# Antibody Fv variants against Thermodesulfobacteriota glutaredoxin

Target glutaredoxin: MSKMIIYGKPTCPHTRRALEAYPDAEFVDVLMSAEDLNKMLELSGGKRRIPVIVEDGNVTIGYNRGS

Starting Fv, numbered sequentially along each chain: VH: QVQLQESGAEVMKPGASVKISCKATGYISTKNPMEWVKQRPGHGLEWIGEIFPGTGKTYYNEKFKGKATFTADTSSNTAYMQLSSLTSEDSAVYYCAREDEKYEYWGQGTTLTVSS VL: DIELTQSPATLSVTPGDSVSLSCRASQSVDDSLHWYQQKSHESPRLLIKYASTRVSGIPSRFSGSGSGTDFTLSINSVETEDFGMYFCQQDYEDPITFGGGTKLEIK

The two are predicted to dock like this:
């Protein structure tokens, strides 16, 4: 079973659109944890643009407009 | 090529309801939402909200909750916006819009005039 | 709601002039600030995404800069087809909001 993790925030339109596109993905709200925000930034290479989408080790920054 | 075609101009009386349609032609993933935008002279552009046609899920700008209702018919690739309890403040041009990975597409606009 | 303030309201220029349009956000939107053009009787057209990335097909005379709260759209050597309205838009957080616009008109 492929695992996808979406880092972002609930108020971000692009995070919402990613979550709707991938309903089985795990959501990590980076506003709720400094540790989780730091994990996201390590994955993105310091880029703060959200969502950050991780699937099988592959990292995508943004959804649609950012993809 | 993706195209969004909106329904024609409407003239309505206060208190009525109107339903504006937006038909998509060409290939668009059902995972992307259809957005709705209001434009009044002197008030710029206002995002009304969006609908995900595949699931029917809707998200509204709080300002438009109770005013706008989105629906979609995936068999006809058509999204709808109903505006209720019309007032003169609802007179505007209404756009549908949609994006994919590369481009953003807009309908031609539907002019709504609410007059007594 | 994040408020976007555009200035000036109107720019009157002659073709060939270079101009800068300002957009200021009421709070940081990082780079989630985009620029649209709207010509008379037309739908908006996305020009610049994420502050500085030109959309495919947009002439190179259009460029964007800025981050956080202060953003600029620049048009180098305005052409006659460039006259119209320019809006900034943020999608950093709900609700998506637009600036009030800058009208670029012929002098």
């Amino acid at each position: 079973m492929s695992k996808m993790i979406i880092y972002g925030k609930p108020t971000c339109p692009h995070t919402r659109r990613a979550l709707e596109a991938y309903p089985d993905a795990e959501f990590v709200d980076v506003l709720m944890s400094a540790e989780d925000l730091n994990k996201m930034l390590e994955l993105s290479g310091g880029k703060r643009r959200i969502p950050v989408i991780v699937e099988d080790g592959n990292v995508t920054i943004g959804y649609n407009r950012g993809s | 090529q993706v195209q969004l075609q909106e329904s024609g101009a409407e003239v309505m009386k206060p208190g009525a309801s109107v339903k504006i349609s937006c038909k998509a032609t060409g290939y668009i993933s059902t995972k992307n939402p259809m957005e709705w935008v209001k434009q009044r002279p002197g008030h710029g552009l206002e995002w009304i909200g969006e609908i995900f046609p595949g699931t029917g899920k809707t998200y509204y700008n709080e300002k438009f909750k109770g005013k706008a209702t989105f629906t979609a018919d995936t068999s006809s690739n058509t999204a709808y916006m109903q505006l209720s309890s019309l007032t003169s403040e609802d007179s505007a041009v209404y756009y549908c819009a949609r994006e994919d990975e590369k481009y953003e597409y807009w309908g031609q606009g539907t002019t709504l005039t609410v007059s007594s | 709601d994040i408020e976007l303030t555009q200035s000036p309201a109107t720019l009157s220029v002659t073709p060939g002039d270079s101009v800068s349009l300002s957009c200021r956000a009421s709070q940081s939107v990082d780079d989630s600030l985009h620029w649209y053009q709207q010509k008379s009787h037309e739908s908006p057209r996305l020009l610049i995404k994420y502050a500085s990335t030109r959309v495919s097909g947009i002439p190179s005379r259009f460029s964007g800069s800025g981050s956080g709260t202060d953003f600029t759209l620049s048009i180098n050597s305005v052409e006659t087809e460039d006259f119209g309205m320019y809006f900034c838009q943020q999608d950093y957080e709900d609700p998506i909001t637009f600036g009030g616009g800058t009208k670029l008109e012929i002098k």

All structures and binding outcomes here were computed, not measured.

## VH around target R17 and E20, with the VL loops

Mutant VH N32L + F52R + D100I showed diminished predicted binding. VH L32 lost the hydrogen bond to target N64, which position 100 only grazed before and after. VH R52 traded aromatic packing on target R17 and E20 for contacts that included a salt bridge to E20, while VH K57 lost its own. The bridge had apparently just changed hands.

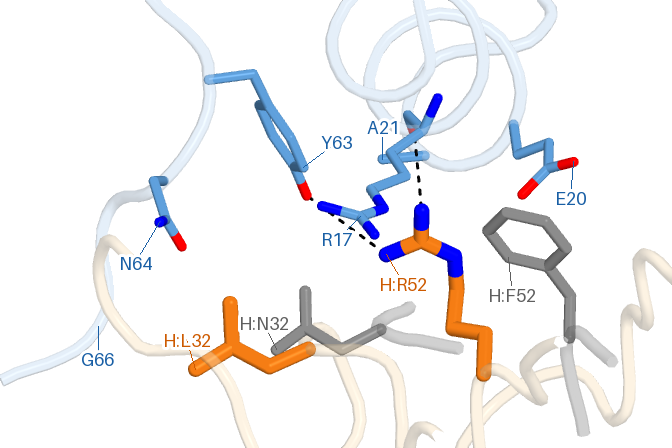
VH F52R and N32L near target R17, E20 and N64, with old side chains gray, new ones orange and target residues blue. Throughout, dashed lines are the polar contacts of just the one model drawn; only those that persist from model to model count as bonds in the text.

The predicted outcome of VH F52Y + VL D30Y + D31S for target engagement was a large loss. VH Y52 packed as the phenylalanine had, and VL Y30 gained packing on target R48. VL S31, however, gave up the salt bridge to target R49, making that missing charge the likeliest cause.

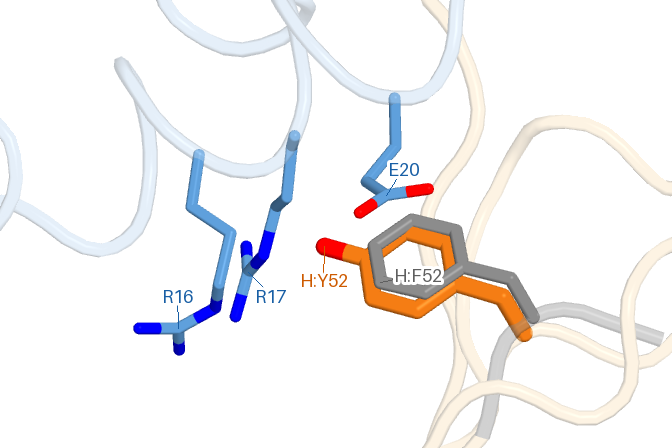
VH F52Y beside target R16, R17 and E20.

In summary, VH E50L + VL Y92V + E93D was a large predicted setback. The complex could not be modelled with confidence, so the new contacts were unknown. VH E50 had bridged target R16 and R17, and VL Y92 had hydrogen-bonded to target K9; hydrocarbon side chains could do neither.

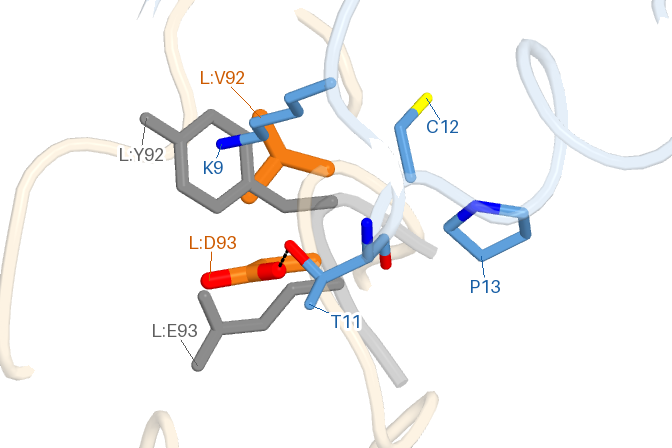
VL E93D and Y92V with target K9, T11 and P13.

The VH E35Q + F52D variant was predicted to bind about as well as the running best, still the starting design. VH Q35 lost the salt bridge to target R17, and VH D52 lost the ring's packing on R17 and E20. The contacts did not explain this tolerance, and neither replacement was kept.

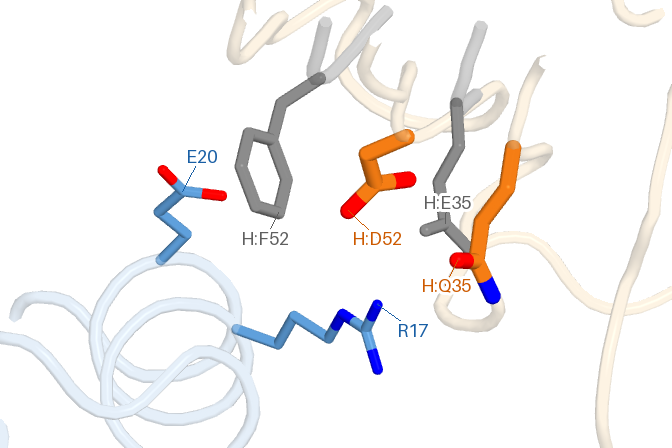
VH F52D and E35Q with target R17 and E20.

## The pocket around target R65 and the contacts at R16

When VH Y59N + VL D91S was introduced into the running best, predicted binding held steady, and the pair was not adopted. VH N59 still lay against target R16 but no longer reached E20. VL S91, in CDR-L3, lost the salt bridge to target R65 yet kept the hydrogen bond and packing with H14, suggesting that a small polar residue could suffice there.

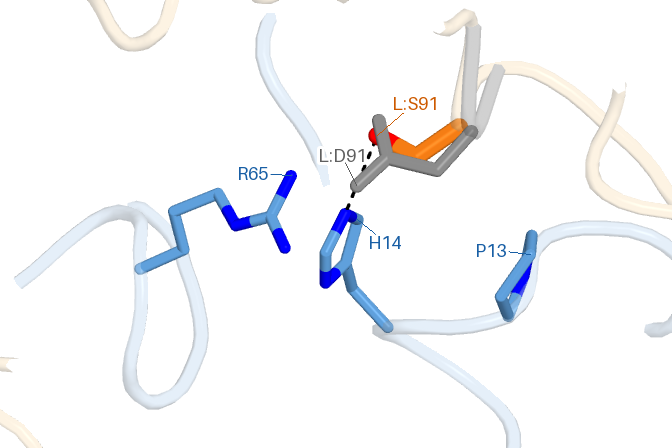
VL D91S beside target P13, H14 and R65.

Mutant VH E50R + VL K49D showed sharply diminished predicted binding and gave no reliable pose. VL K49, a framework residue, had contacted target R65. VH R50 put a positive charge where glutamate had paired with target R16 and R17, so repulsion was a plausible cause.

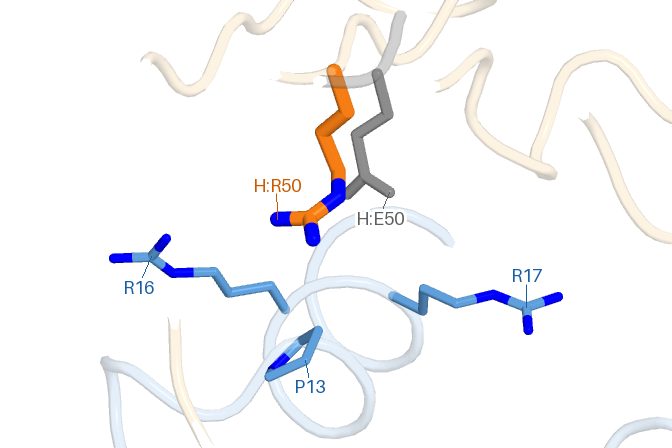
VH E50R with target P13, R16 and R17.

The computed outcome of VH Y59E + VL D91F was a large loss of binding. VH E59 kept only the packing on target R16, and VL F91 only that on H14. VL Y36 and K49 also lost their hydrogen bonds to target R65. Since serine had been tolerated at VL 91, the ring's bulk or its inability to hydrogen-bond seemed more suspect than the lost charge.

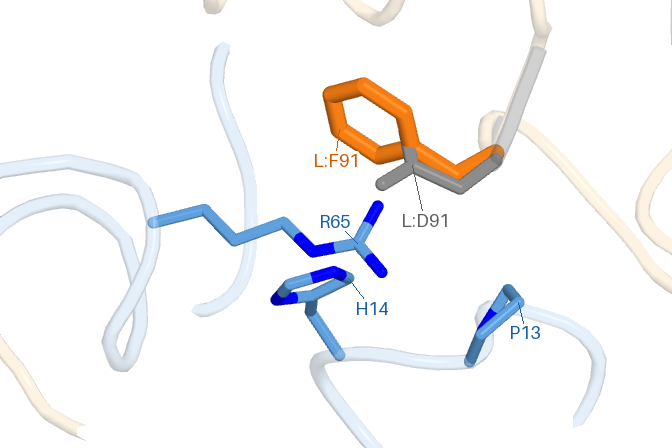
VL D91F beside target P13, H14 and R65.

## The VL loops at target K9 and R48, with the VH rim

In summary, VL D30Y + Y50H was a predicted improvement and became the running best. In CDR-L1, VL Y30 rested against target R48, which the aspartate had hardly reached. VL H50 kept the packing on target R49 and R65, and VL E93 gained a salt bridge to target K9. These gains may have outweighed the hydrogen bonds to R65 lost by VL H34 and K49.

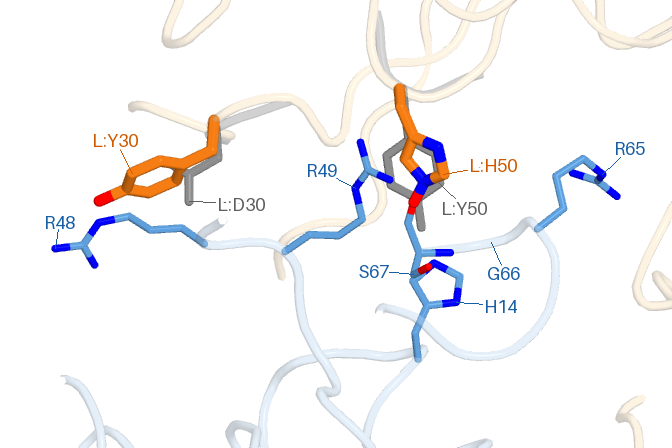
VL Y50H and D30Y near target R48, R49 and R65.

The VH Y103D + VL Y92D + E93D variant was predicted to bind better and was carried forward. VL D92 replaced tyrosine's side-chain contacts to target K9 with a salt bridge. VL D93 retained a bridge to K9 and added a hydrogen bond to target T11. Acids around the lysine probably helped, although VH D103, with no stable contact, could have contributed from a distance.

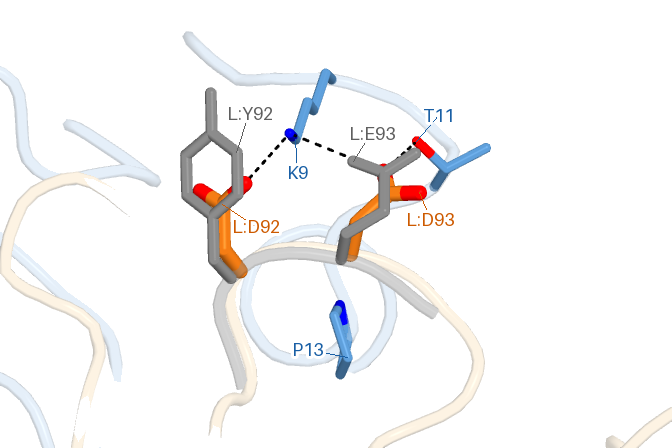
VL Y92D and E93D beside target K9, T11 and P13.

When VH S29D + F52Y was introduced into the running best, predicted binding improved, and both replacements stayed. VH D29 made no lasting contact, and VH Y52 covered target R17 and E20 as before. VH E99 gained packing on target H14, but the contacts offered no clear explanation. With VH F52Y and VL D30Y both now accepted, suspicion for their earlier joint loss fell more firmly on VL D31S.

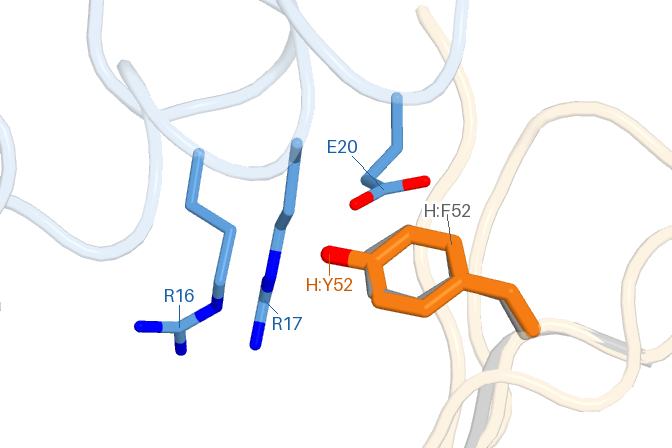
VH F52Y alongside target R16, R17 and E20.

Mutant VL Y30D + H50Y showed diminished predicted binding. The restored VL D30 still lay against target R48, but VL D92 lost the salt bridge it had by then formed with that arginine. VL Y50 lacked histidine's hydrogen bond to the target R65 backbone. The reversal supported the tyrosine and histidine pair without separating their contributions.

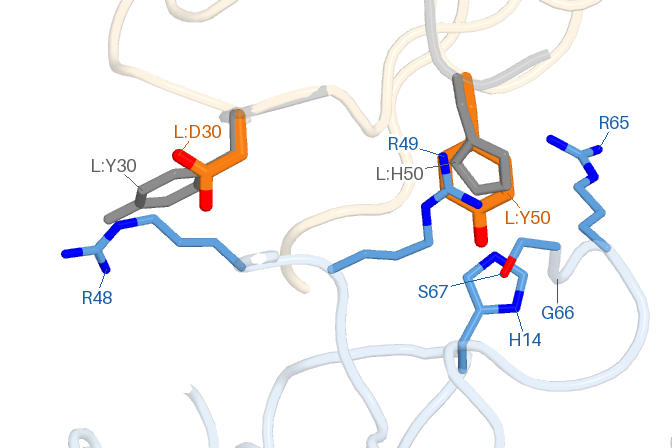
VL H50Y and Y30D near target R48, R49 and R65.

The predicted outcome of VL D92W + D94E + I96G for target engagement was a loss. VL W92 exchanged salt bridges to target K9 and R48 for packing on K9 and I50. VL E94 preserved the main contacts of the aspartate, whereas VL G96 had no side chain to set against target P13. Lost charge pairing, lost packing or both could have been responsible.

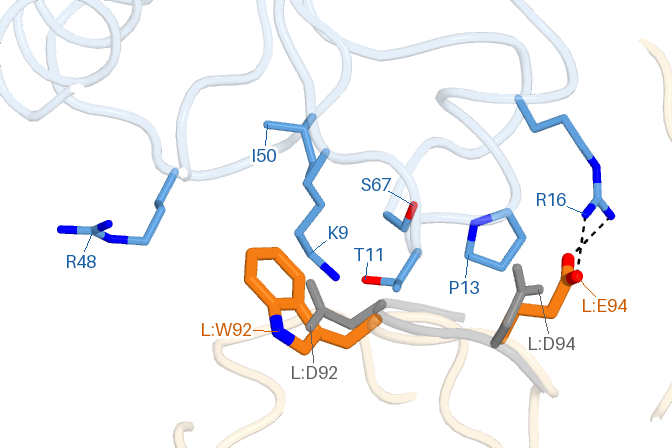
VL D92W and D94E among target K9, T11, R16 and R48.

## CDR-H3 and the surrounding contacts

In summary, VH K102E + VL K49N was predicted to be neutral and was not kept. VH E102 hydrogen-bonded to target R65 through its own backbone, and VL N49 swapped packing on R65 for a hydrogen bond to that residue's backbone. VH E104, VL H34 and VL Y36 lost contacts with the same arginine, so the changes possibly cancelled.

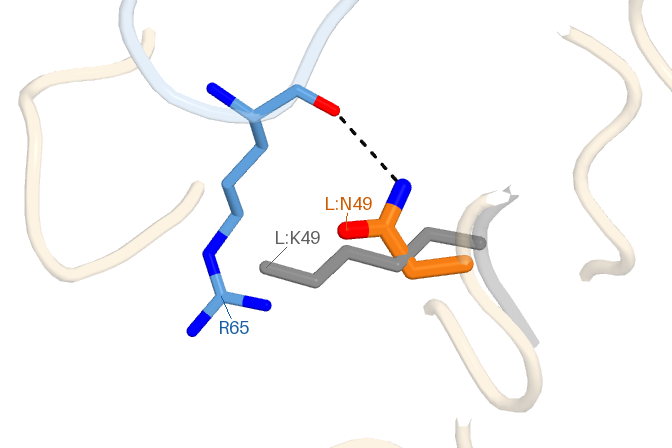
VL K49N beside target R65.

The VH T55S + K102E variant was expected to bind about equally, leaving the running best unchanged. Neither position had held a stable contact, and afterwards VH S55 merely brushed target E20. Both side chains seemed peripheral.

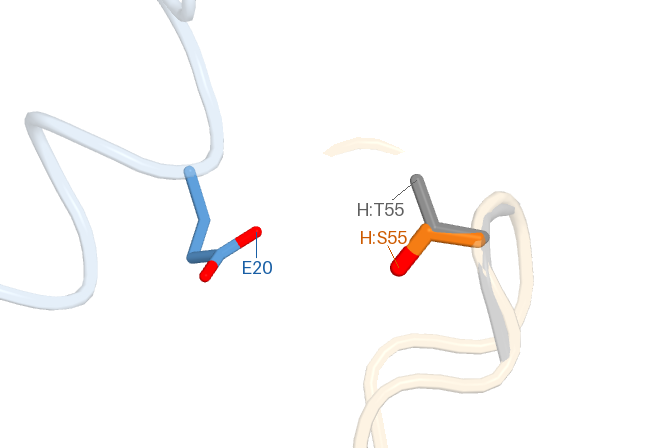
VH T55S near target E20.

When VH E99K + D100Q + VL D91F was introduced into the running best, predicted binding declined steeply. VH E99 had bridged target R17 and hydrogen-bonded to H14; lysine instead brought a like charge close to R17. VH Q100 lost only a marginal contact. VL F91 again gave up the polar bonds to target H14 and R65, and other contacts to R65 disappeared. Repulsion and a disturbed pocket may both have mattered.

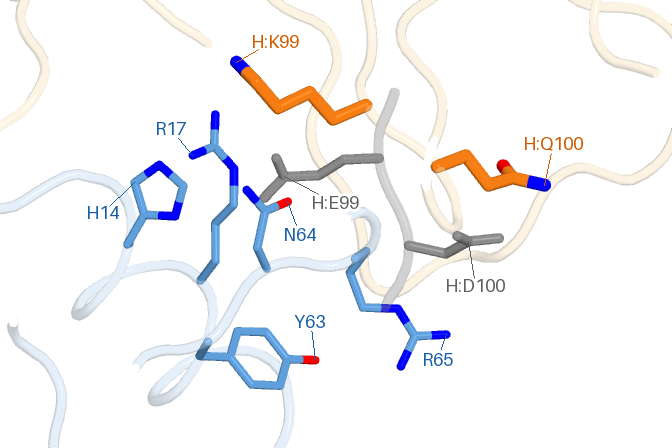
VH E99K and D100Q near target H14, R17, N64 and R65.

## The flanks at target R48 and R16

Mutant VH K31E + VL Y30R showed diminished predicted binding. VH E31 lost close packing on target A21. VL R30 hydrogen-bonded to the target R48 backbone but sat near K9, and VL D92 lost its bridge to R48. Another positive charge appeared ill suited to this basic patch.

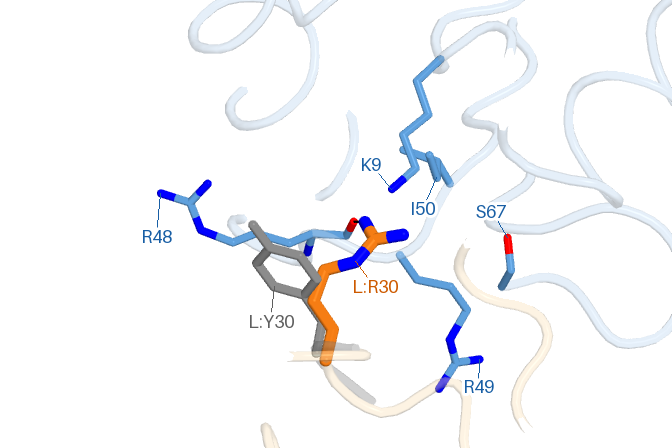
VL Y30R among target K9, R48, R49 and I50.

The computed outcome of VH E50S + Y59D + VL Q89Y was a large loss of binding. VH S50 abandoned the salt bridges to target R16 and R17, although VH D59 formed a new one to R16. VL Y89 pressed against target R65 where glutamine had hydrogen-bonded, and VL D91 lost its bridge there. Either site could have accounted for the decline.

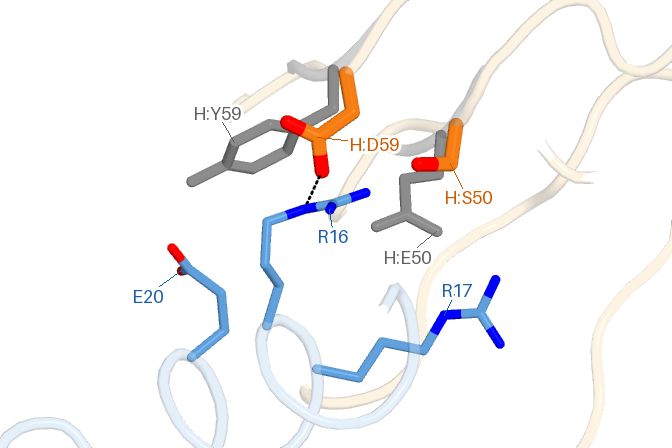
VH Y59D and E50S with target R16, R17 and E20.

## The whole interface

The overall best design carried VH S29D + F52Y + Y103D and VL D30Y + Y50H + Y92D + E93D. It had a confidently modelled interface and was predicted to bind far better than the start.

Final Fv: VH: QVQLQESGAEVMKPGASVKISCKATGYIDTKNPMEWVKQRPGHGLEWIGEIYPGTGKTYYNEKFKGKATFTADTSSNTAYMQLSSLTSEDSAVYYCAREDEKDEYWGQGTTLTVSS VL: DIELTQSPATLSVTPGDSVSLSCRASQSVYDSLHWYQQKSHESPRLLIKHASTRVSGIPSRFSGSGSGTDFTLSINSVETEDFGMYFCQQDDDDPITFGGGTKLEIK

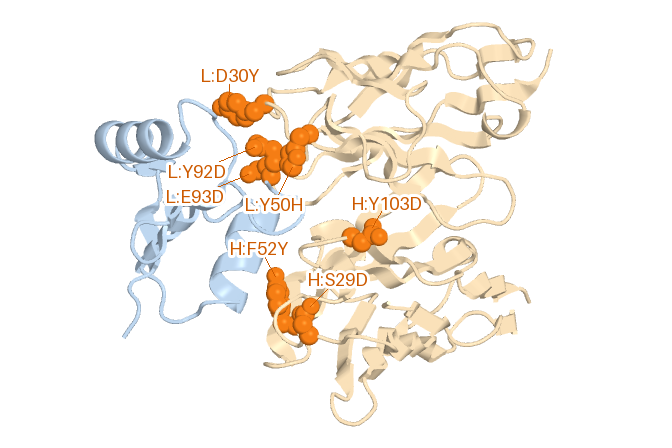
The final complex, with the target pale blue, the binder pale orange and side chains that differ from the start as orange spheres.

The predictions favored acids facing this target's basic residues: VH E50 at R16 and R17, VH E99 at R17, VL D31 at R49, and VL D92 and D93 at K9. Every variant that replaced VH E50 fared far worse, although no replacement was tested alone, so each assignment remained an inference.

Around target H14 and R65, the models preferred polar side chains, with aspartate or serine at VL 91 and glutamine at VL 89. The favored packing came from VL Y30 on target R48, VL H50 on R49 and R65, VL I96 on P13, and VH Y52 on R17 and E20, though that last ring did not appear essential. The predictions argued against positive charge at VH 50, VH 99 or VL 30, and against bulky rings at VL 89 or 91, where the target's H14 and R65 seemed to need hydrogen-bonding partners.